A tryptophan on a helix is the most distinctive residue of this site, its broad indole ring lying near a serine and a loop bearing a glutamate and a lysine. The target is a response regulator receiver domain-containing protein from Leeuwenhoekiella, possibly just one domain of it, and the binder is a 116-residue nanobody.

Target sequence: MEQEVFIIDDDKVICKVHQYLIAHVLKTVTSIFVDAAEALDVIQKNSFSKGYLIYLDINMPELNGWEFIKQLERLKNPERFVIILVTSSVDVADKWKASQFECVKGYVEKPLTKAKLINLNW

Starting nanobody: EVQLVESGGGLVQAGGSLGLSCSASGLTFREYSFGWYRQAPGKQREFVARIGKFGGEAYADTVKGRFTISRDNAKNTVYLQMNSLKPEDTAVYYCSSDRKRGPEYWGQGTLVTVSS

Predicted complex (target, then binder):
């Protein structure tokens, strides 16, 4: 299955740092979005058979990471989404909340590192 | 078929400690949340502890600070470490594999008896 790699964080510097790390570890092209709504719009216009690996921040203005995930779960063929949360939150409640979403396959505390990327087993 | 098998139950004196294990098979372990529940004679099964896919542990108020839930995805095993045990903790302890709406699969249980 062909898979797009998205990096979604409202901080453009963070996006570029994450892009460098992820592109080098996965050896693939990645797309940056500082606005989660733009990422959602692209996904909605693309083929329903296209898969997505999404490195997603939680705390973003307007459309936060939780609402973004909820919107994805309402779309056709939601199994095509693989979400890795990359967040500053170490809150037990956030980890539990993340566990409730089938498409969420990882939870990584910032800063993102090569070791953390390699240790994701999904 | 999904199987959850509890072990580690037994007799222990009040103030003591006991570790329970729950071995899971027939499911994709890392994709499930897990819980521990207990049932004392003549009582309804009650929640003890839960753990999500990424951690995010929670405990019943009656065990908070004394019990610790953990999981080992490499061993497909959930643990319940029980410290400072009280006679009121005497029960059959059940492991569950949980989905959004709560427990989906259950083990057969392991008996824990705490003597004074």
């Amino acid at each position: 299955m062909e898979q797009e790699v998205f990096i979604i964080d409202d901080d453009k510097v963070i996006c570029k740092v994450h892009q460098y790390l992820i592109a080098h570890v996965l050896k693939t092209v990645t797309s940056i979005f500082v606005d989660a709504a733009e990422a959602l719009d692209v996904i909605q216009k693309n083929s329903f058979s296209k898969g997505y690996l999404i490195y997603l921040d939680i705390n973003m203005p307007e459309l936060n990471g939780w609402e973004f995930i909820k919107q994805l779960e309402r779309l056709k063929n939601p199994e095509r989404f693989v979400i890795i949360l990359v967040t500053s939150s170490v809150d037990v409640a956030d980890k539990w909340k993340a566990s409730q979403f089938e498409c969420v396959k990882g939870y990584v505390e910032k800063p993102l590192t090569k070791a953390k990327l390699i240790n994701l087993n999904w | 078929e999904v199987q959850l098998v509890e072990s580690g139950g037994g007799l222990v004196q009040a103030g003591g400690s006991l570790g329970l294990s729950c071995s899971a098979s027939g499911l994709t372990f890392r994709e499930y949340s897990f819980g521990w529940y207990r049932q004392a004679p003549g009582k309804q099964r009650e929640f003890v502890a839960r753990i999500g896919k990424f951690g995010g542990e929670a405990y019943a108020d009656t065990v908070k600070g004394r019990f610790t839930i953990s999981r080992d995805n490499a061993k497909n095993t959930v643990y319940l470490q029980m410290n400072s045990l009280k006679p009121e903790d005497t029960a059959v302890y059940y492991c569950s594999s949980d989905r959004k709406r709560g427990p989906e699969y259950w083990g057969q249980g392991t008996l824990v008896t705490v003597s004074s």

Every structure and effect described here comes from computation, and none from measurement. Numbering runs sequentially along each chain and follows no antibody scheme.

At the start, the binder's Ser33 (CDR1) and Arg50 (CDR2) rest against that tryptophan, target Trp96. Also in CDR2, Lys53 and Phe54 meet the target around Ser99 and Val104. Two salt bridges join binder Glu31 (CDR1) to target Lys105 and binder Arg99 (CDR3) to target Glu102. Every substitution is in the binder, and each mutant is compared with the template, the best design so far.

We begin with p.Arg50Ile, which replaces the arginine lying against target Trp96. The predicted complex is far looser than the template's. No reliable pose emerges, so contacts cannot explain the result. Arginine can stack its charged end on an indole ring, and this template may depend on such support.

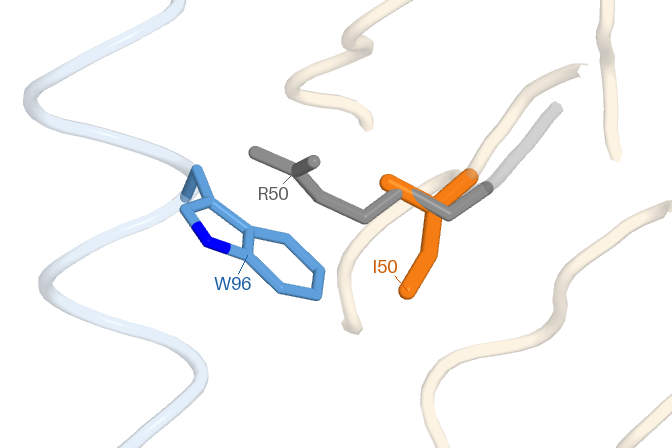
The p.Arg50Ile site with target Trp96, showing the old side chain in gray, the new one in orange and the target in blue. Throughout, dashed lines are the polar contacts of just the one model drawn; only those that persist from model to model count as bonds in the text.

The next mutant combines p.Ser33Val and p.Gly56Leu. Ser33 rests on target Trp96, while Gly56, in CDR2, grazes target Val92, Lys95 and Trp96. Following these substitutions, the binder is expected to hold much less tightly. Its placement is uncertain, and either the lost hydroxyl or the added bulk could be responsible.

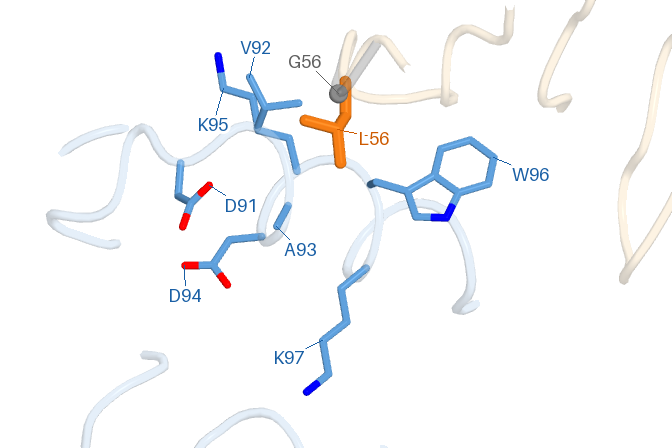
The p.Gly56Leu substitution, laid onto the earlier design's pose, beside target Asp91 through Lys97.

Consider p.Lys53His. The lysine lies against target Ser99, bonds to it through its own backbone, and donates hydrogen bonds to the backbone of target Phe101 and Val104. The predicted effect is a far looser hold. There is no dependable pose, but histidine, shorter and mostly uncharged, plausibly cannot reach and satisfy those carbonyls.

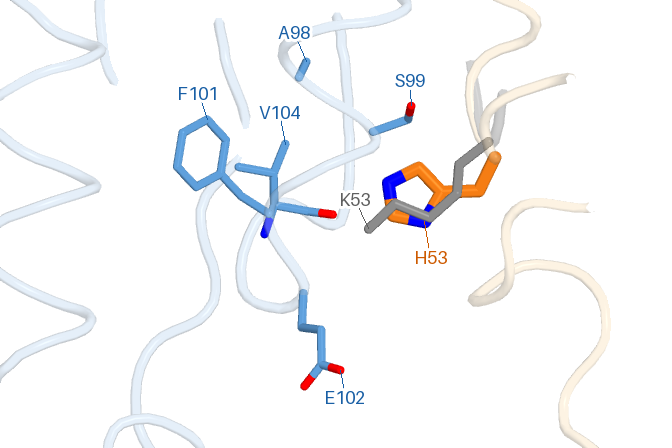
The p.Lys53His site with target Ala98, Ser99, Phe101, Glu102 and Val104.

Now take p.Ser33Asn, p.Gly56Ala and p.Ala58Lys together. Ser33 leans on target Trp96, Gly56 skims the same helix, and Ala58, in CDR2, has no consistent contact. With all three in place, modelled binding is stronger, and this mutant becomes the template. Asn33 hydrogen-bonds to the backbone of target Ser99, Ala56 sits against target Lys95 and Trp96, and Lys58 lies on Trp96. Binder Arg99 also settles against target Glu102, while Lys53 loses its backbone bond to Ser99. Fuller coverage of the helix probably helps, though no one substitution can take the credit.

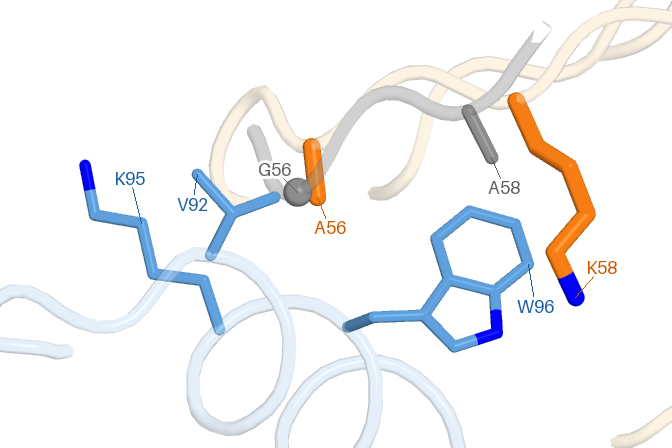
The p.Gly56Ala and p.Ala58Lys sites with target Val92, Lys95 and Trp96.

Next come p.Ile51Leu and p.Lys53Arg, both in CDR2. Ile51 only brushes target Trp96, and Lys53 bonds to the backbone of target Phe101 and Val104. In the prediction, this mutant underperforms the template. Leu51 remains marginal, and Arg53 keeps both bonds and adds one to the backbone of target Ser99, but binder Glu31 no longer nestles against target Lys105. The larger arginine may shift its neighbors; in any case, an extra hydrogen bond does not guarantee a better interface.

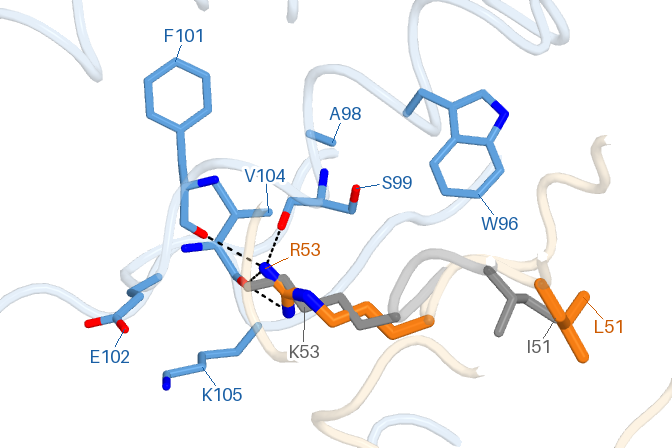
The p.Lys53Arg and p.Ile51Leu sites with target Trp96, Ala98, Ser99, Phe101, Glu102, Val104 and Lys105.

The substitution p.Phe54Leu changes a ring that lies against target Ala98, Ser99 and the stretch from Val104 to Tyr107. The resulting complex is likely to be much looser than the template's. No trustworthy pose is found. Leucine is still hydrophobic, so the patch may be selecting for phenylalanine's particular size and shape.

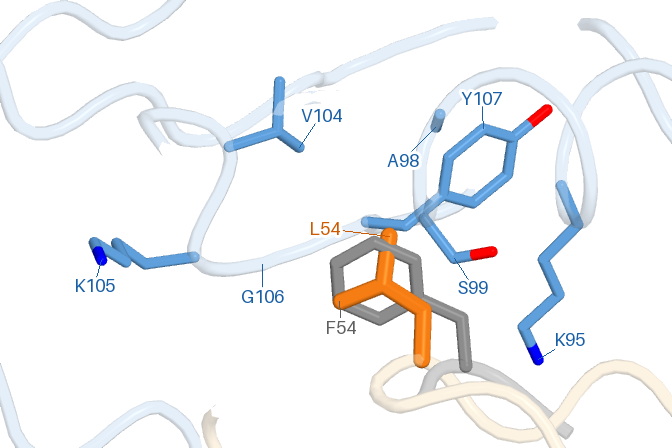
The p.Phe54Leu site with target Lys95, Ala98, Ser99 and Val104 through Tyr107.

Another mutant carries p.Glu31Leu, p.Lys53Arg and p.Phe54Ala. These replace the salt-bridge partner of target Lys105, the lysine bonded to the target's loop, and the ring beside it. Following them, the binder is predicted to bind far less tightly. It has no settled position. Cutting the ring back to a methyl group is the likeliest cause, but the three effects cannot be separated.

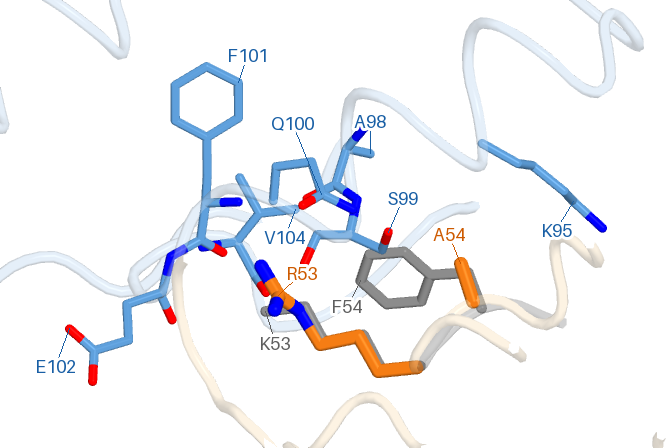
The p.Phe54Ala and p.Lys53Arg substitutions, laid onto the earlier design's pose, with target Lys95, Ala98 through Glu102, and Val104.

Now combine p.Gly52Lys, p.Lys58Arg and p.Lys100Arg. Gly52, in CDR2, lightly touches target Trp96 and Ser99, Lys58 lies on Trp96, and binder Lys100, in CDR3, forms a salt bridge with target Glu102. The computed hold is far looser. No convincing pose results. Both arginines preserve charge, so suspicion falls on putting a long side chain where glycine has none.

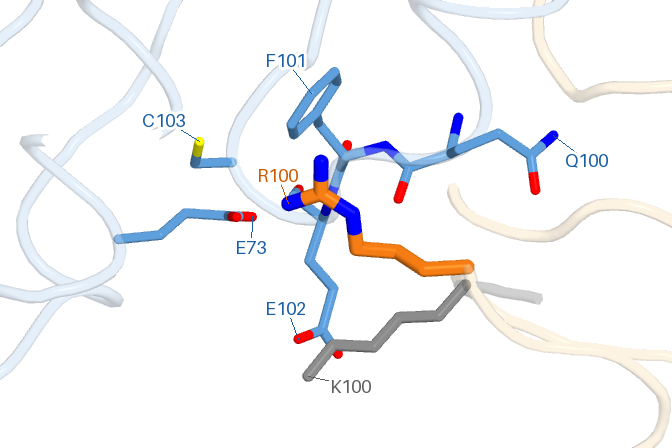
The p.Lys100Arg substitution, laid onto the earlier design's pose, with target Glu73 and Gln100 through Cys103.

With p.Phe54Trp, a larger aromatic replaces the ring that reaches from target Ala98 to Tyr107. Predicted binding is much weaker than for the template. The pose is unresolved, but the double ring may not fit, suggesting that aromatic character alone is insufficient.

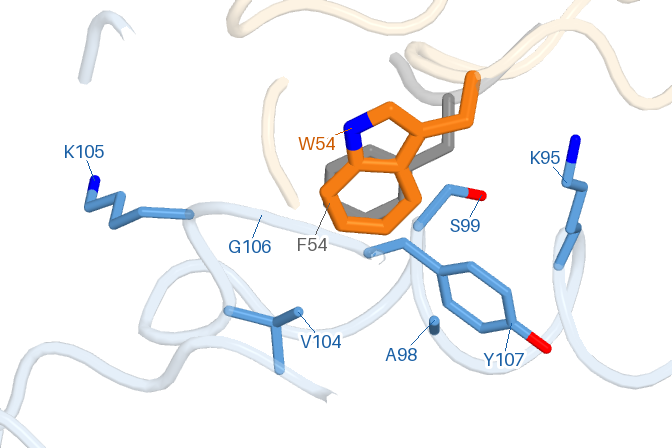
The p.Phe54Trp site with target Lys95, Ala98, Ser99 and Val104 through Tyr107.

At the same position, p.Phe54Ile offers that patch a compact, branched hydrocarbon. This mutant appears, in the model, to fall far short of the template. Again there is no reliable pose, consistent with a surface that needs a flat ring of the original size.

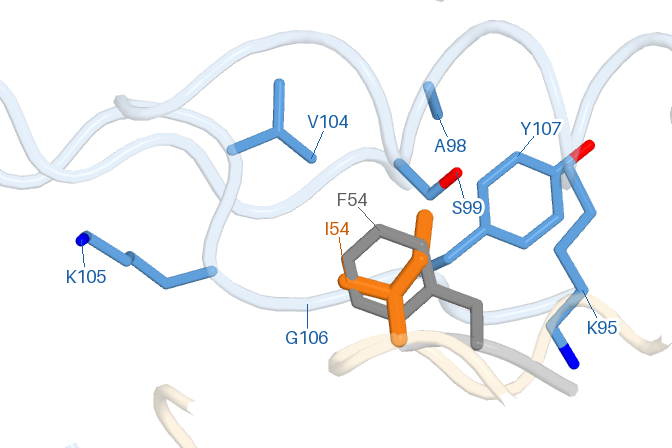
The p.Phe54Ile site with target Lys95, Ala98, Ser99 and Val104 through Tyr107.

The pair p.Arg50Leu and p.Lys53Thr alters the arginine on target Trp96 and the lysine bonded to target Phe101 and Val104. The predicted complex is far looser. Leu50 still rests on Trp96, but Thr53 loses both hydrogen bonds and only skims target Ser99. Binder Asn33 loses its bond to Ser99, and binder Glu31 and Arg99 no longer lie snugly against their partners. The short threonine is the likelier culprit, since the lysine's bonds may steady the surrounding contacts.

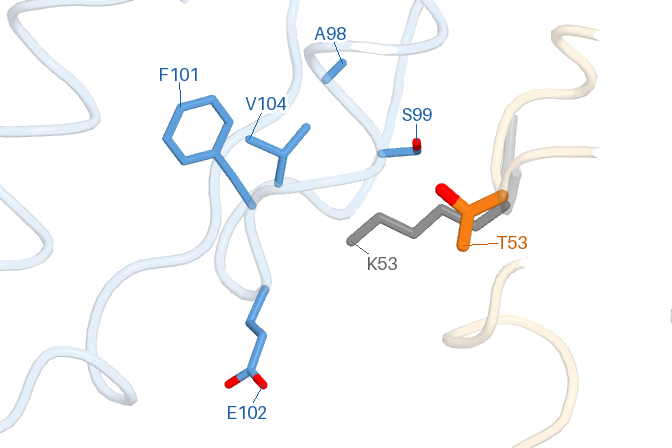
The p.Lys53Thr site with target Ala98, Ser99, Phe101, Glu102 and Val104.

Consider p.Gly52Ala, p.Phe54Tyr and p.Arg99Gly. Gly52 grazes target Trp96 and Ser99, Phe54 covers its patch, and binder Arg99 pairs with target Glu102. Following these substitutions, the binder is expected to hold much less tightly. No firm pose is available. A crowding methyl, a buried hydroxyl or the missing salt bridge could each contribute.

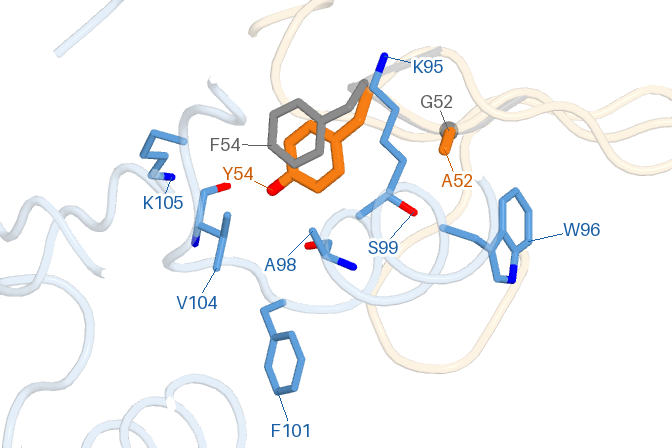
The p.Phe54Tyr and p.Gly52Ala substitutions, laid onto the earlier design's pose, with target Lys95, Trp96, Ala98, Ser99, Phe101, Val104 and Lys105.

We return to p.Arg50Ile, now on the template carrying Asn33, Ala56 and Lys58, where the arginine still lies against target Trp96. The predicted hold is tighter, and this mutant becomes the template. Ile50 rests on Trp96, so the contacts alone do not explain the reversal. Perhaps Ala56 and Lys58 now supply the support arginine once gave, letting a nonpolar side chain meet the indole without burying a charge. A substitution's effect depends on its neighbors.

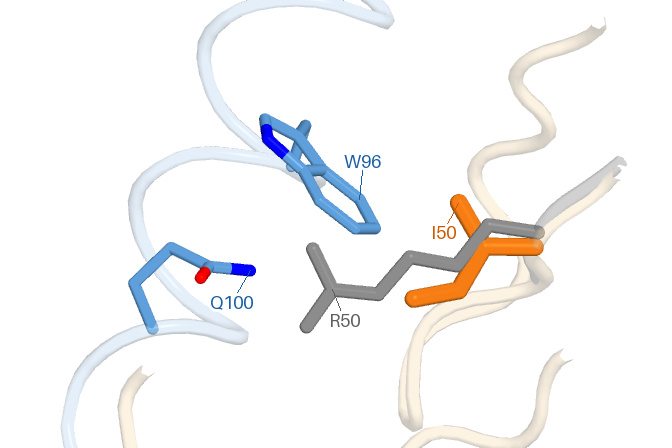
The p.Arg50Ile site with target Trp96 and Gln100.

Next are p.Ile51Thr, p.Phe54Leu and p.Arg99Lys. The old residues respectively brush target Trp96, cover the patch around target Val104, and pair with target Glu102. With these in place, computed binding is far weaker than for the template. The binder finds no dependable pose. Leu54 was very costly alone on an earlier template and could account for this, so we learn little about the other two.

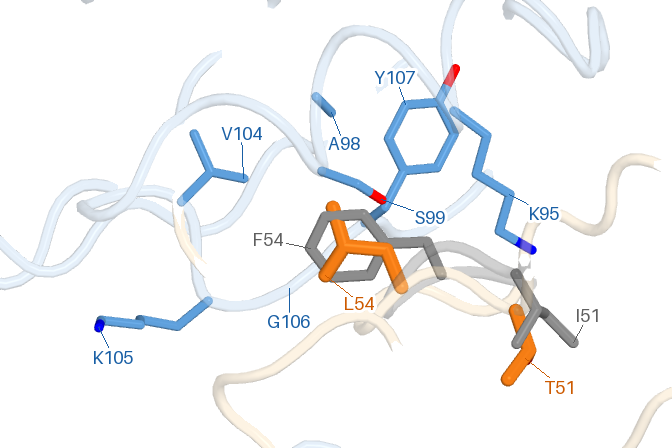
The p.Phe54Leu and p.Ile51Thr mutant, with target Lys95, Ala98, Ser99 and Val104 through Tyr107.

Take p.Ala56Ile with p.Arg99Tyr. Ala56 sits against target Lys95 and Trp96, and binder Arg99 makes its salt bridge to target Glu102. This mutant is predicted to underperform the template. Ile56 extends its contacts to target Val92, and binder Phe54 now touches Lys95. Tyr99 lies against Glu102 and hydrogen-bonds to it, but carries no charge. The lost ion pair may outweigh the added packing, or isoleucine may crowd the helix.

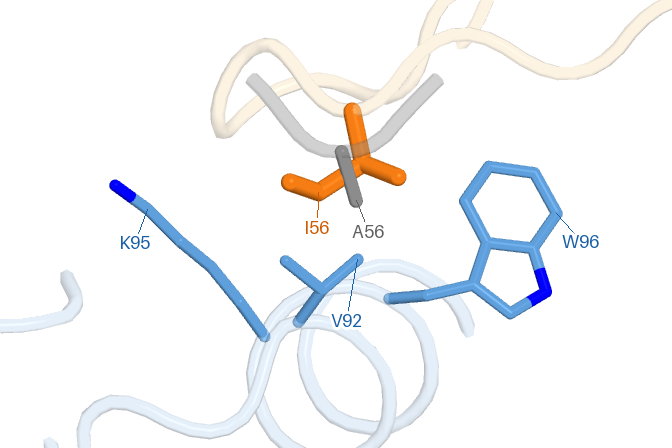
The p.Ala56Ile site with target Val92, Lys95 and Trp96.

Now pair p.Glu31Leu with p.Phe34Met in CDR1. Glu31 lies along target Lys105 and forms a salt bridge with it, while Phe34 has no regular target contact. The modelled complex is tighter, and this mutant becomes the template. Leu31 keeps the packing on Lys105 without the salt bridge, and Met34 likewise makes no steady contact. Leucine may suit the lysine's hydrocarbon stem, since exposed ion pairs often contribute little, or methionine may adjust the loop from within.

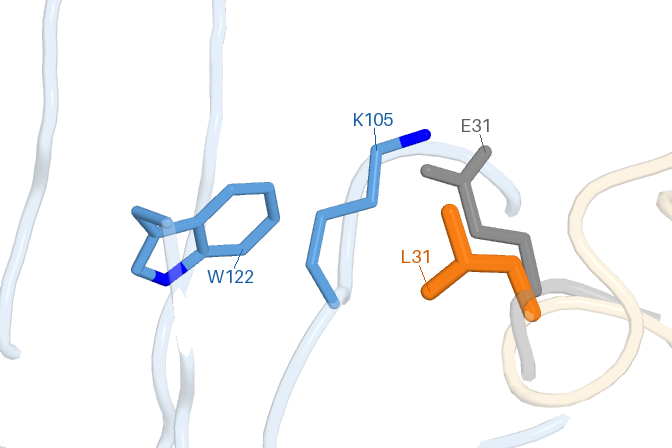
The p.Glu31Leu site with target Lys105 and Trp122.

This is the best design overall, carrying p.Glu31Leu, p.Ser33Asn, p.Phe34Met, p.Arg50Ile, p.Gly56Ala and p.Ala58Lys. It is predicted to bind far better than the starting nanobody, with a confidently modelled interface.

Final nanobody: EVQLVESGGGLVQAGGSLGLSCSASGLTFRLYNMGWYRQAPGKQREFVAIIGKFGAEKYADTVKGRFTISRDNAKNTVYLQMNSLKPEDTAVYYCSSDRKRGPEYWGQGTLVTVSS

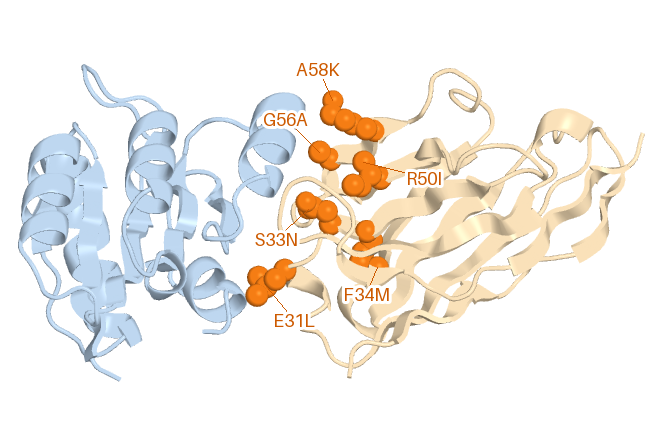
The whole final complex, with the target in pale blue, the binder in pale orange and side chains that differ from the start as orange spheres.

For this target, the predictions favor phenylalanine at binder position 54, against target Ala98, Ser99 and Val104 through Tyr107, and lysine at 53, reaching the backbone of target Phe101 and Val104. Every mutant that replaces either fares worse. Around target Trp96 they favor alanine at 56 and lysine at 58, together with an asparagine at 33 that bonds to the backbone of Ser99. Isoleucine at 50 is favored with that trio present and strongly disfavored without it.

At the edges, the favored design keeps binder Arg99 and Lys100 against target Glu102 and lays Leu31, introduced alongside Met34, on target Lys105. The predictions argue against smaller, branched or larger replacements at 54 and shorter side chains at 53. More tentatively, since these changes occur only in combinations, they discourage any side chain at 52, bulk at 56 and loss of the positive charge at 99.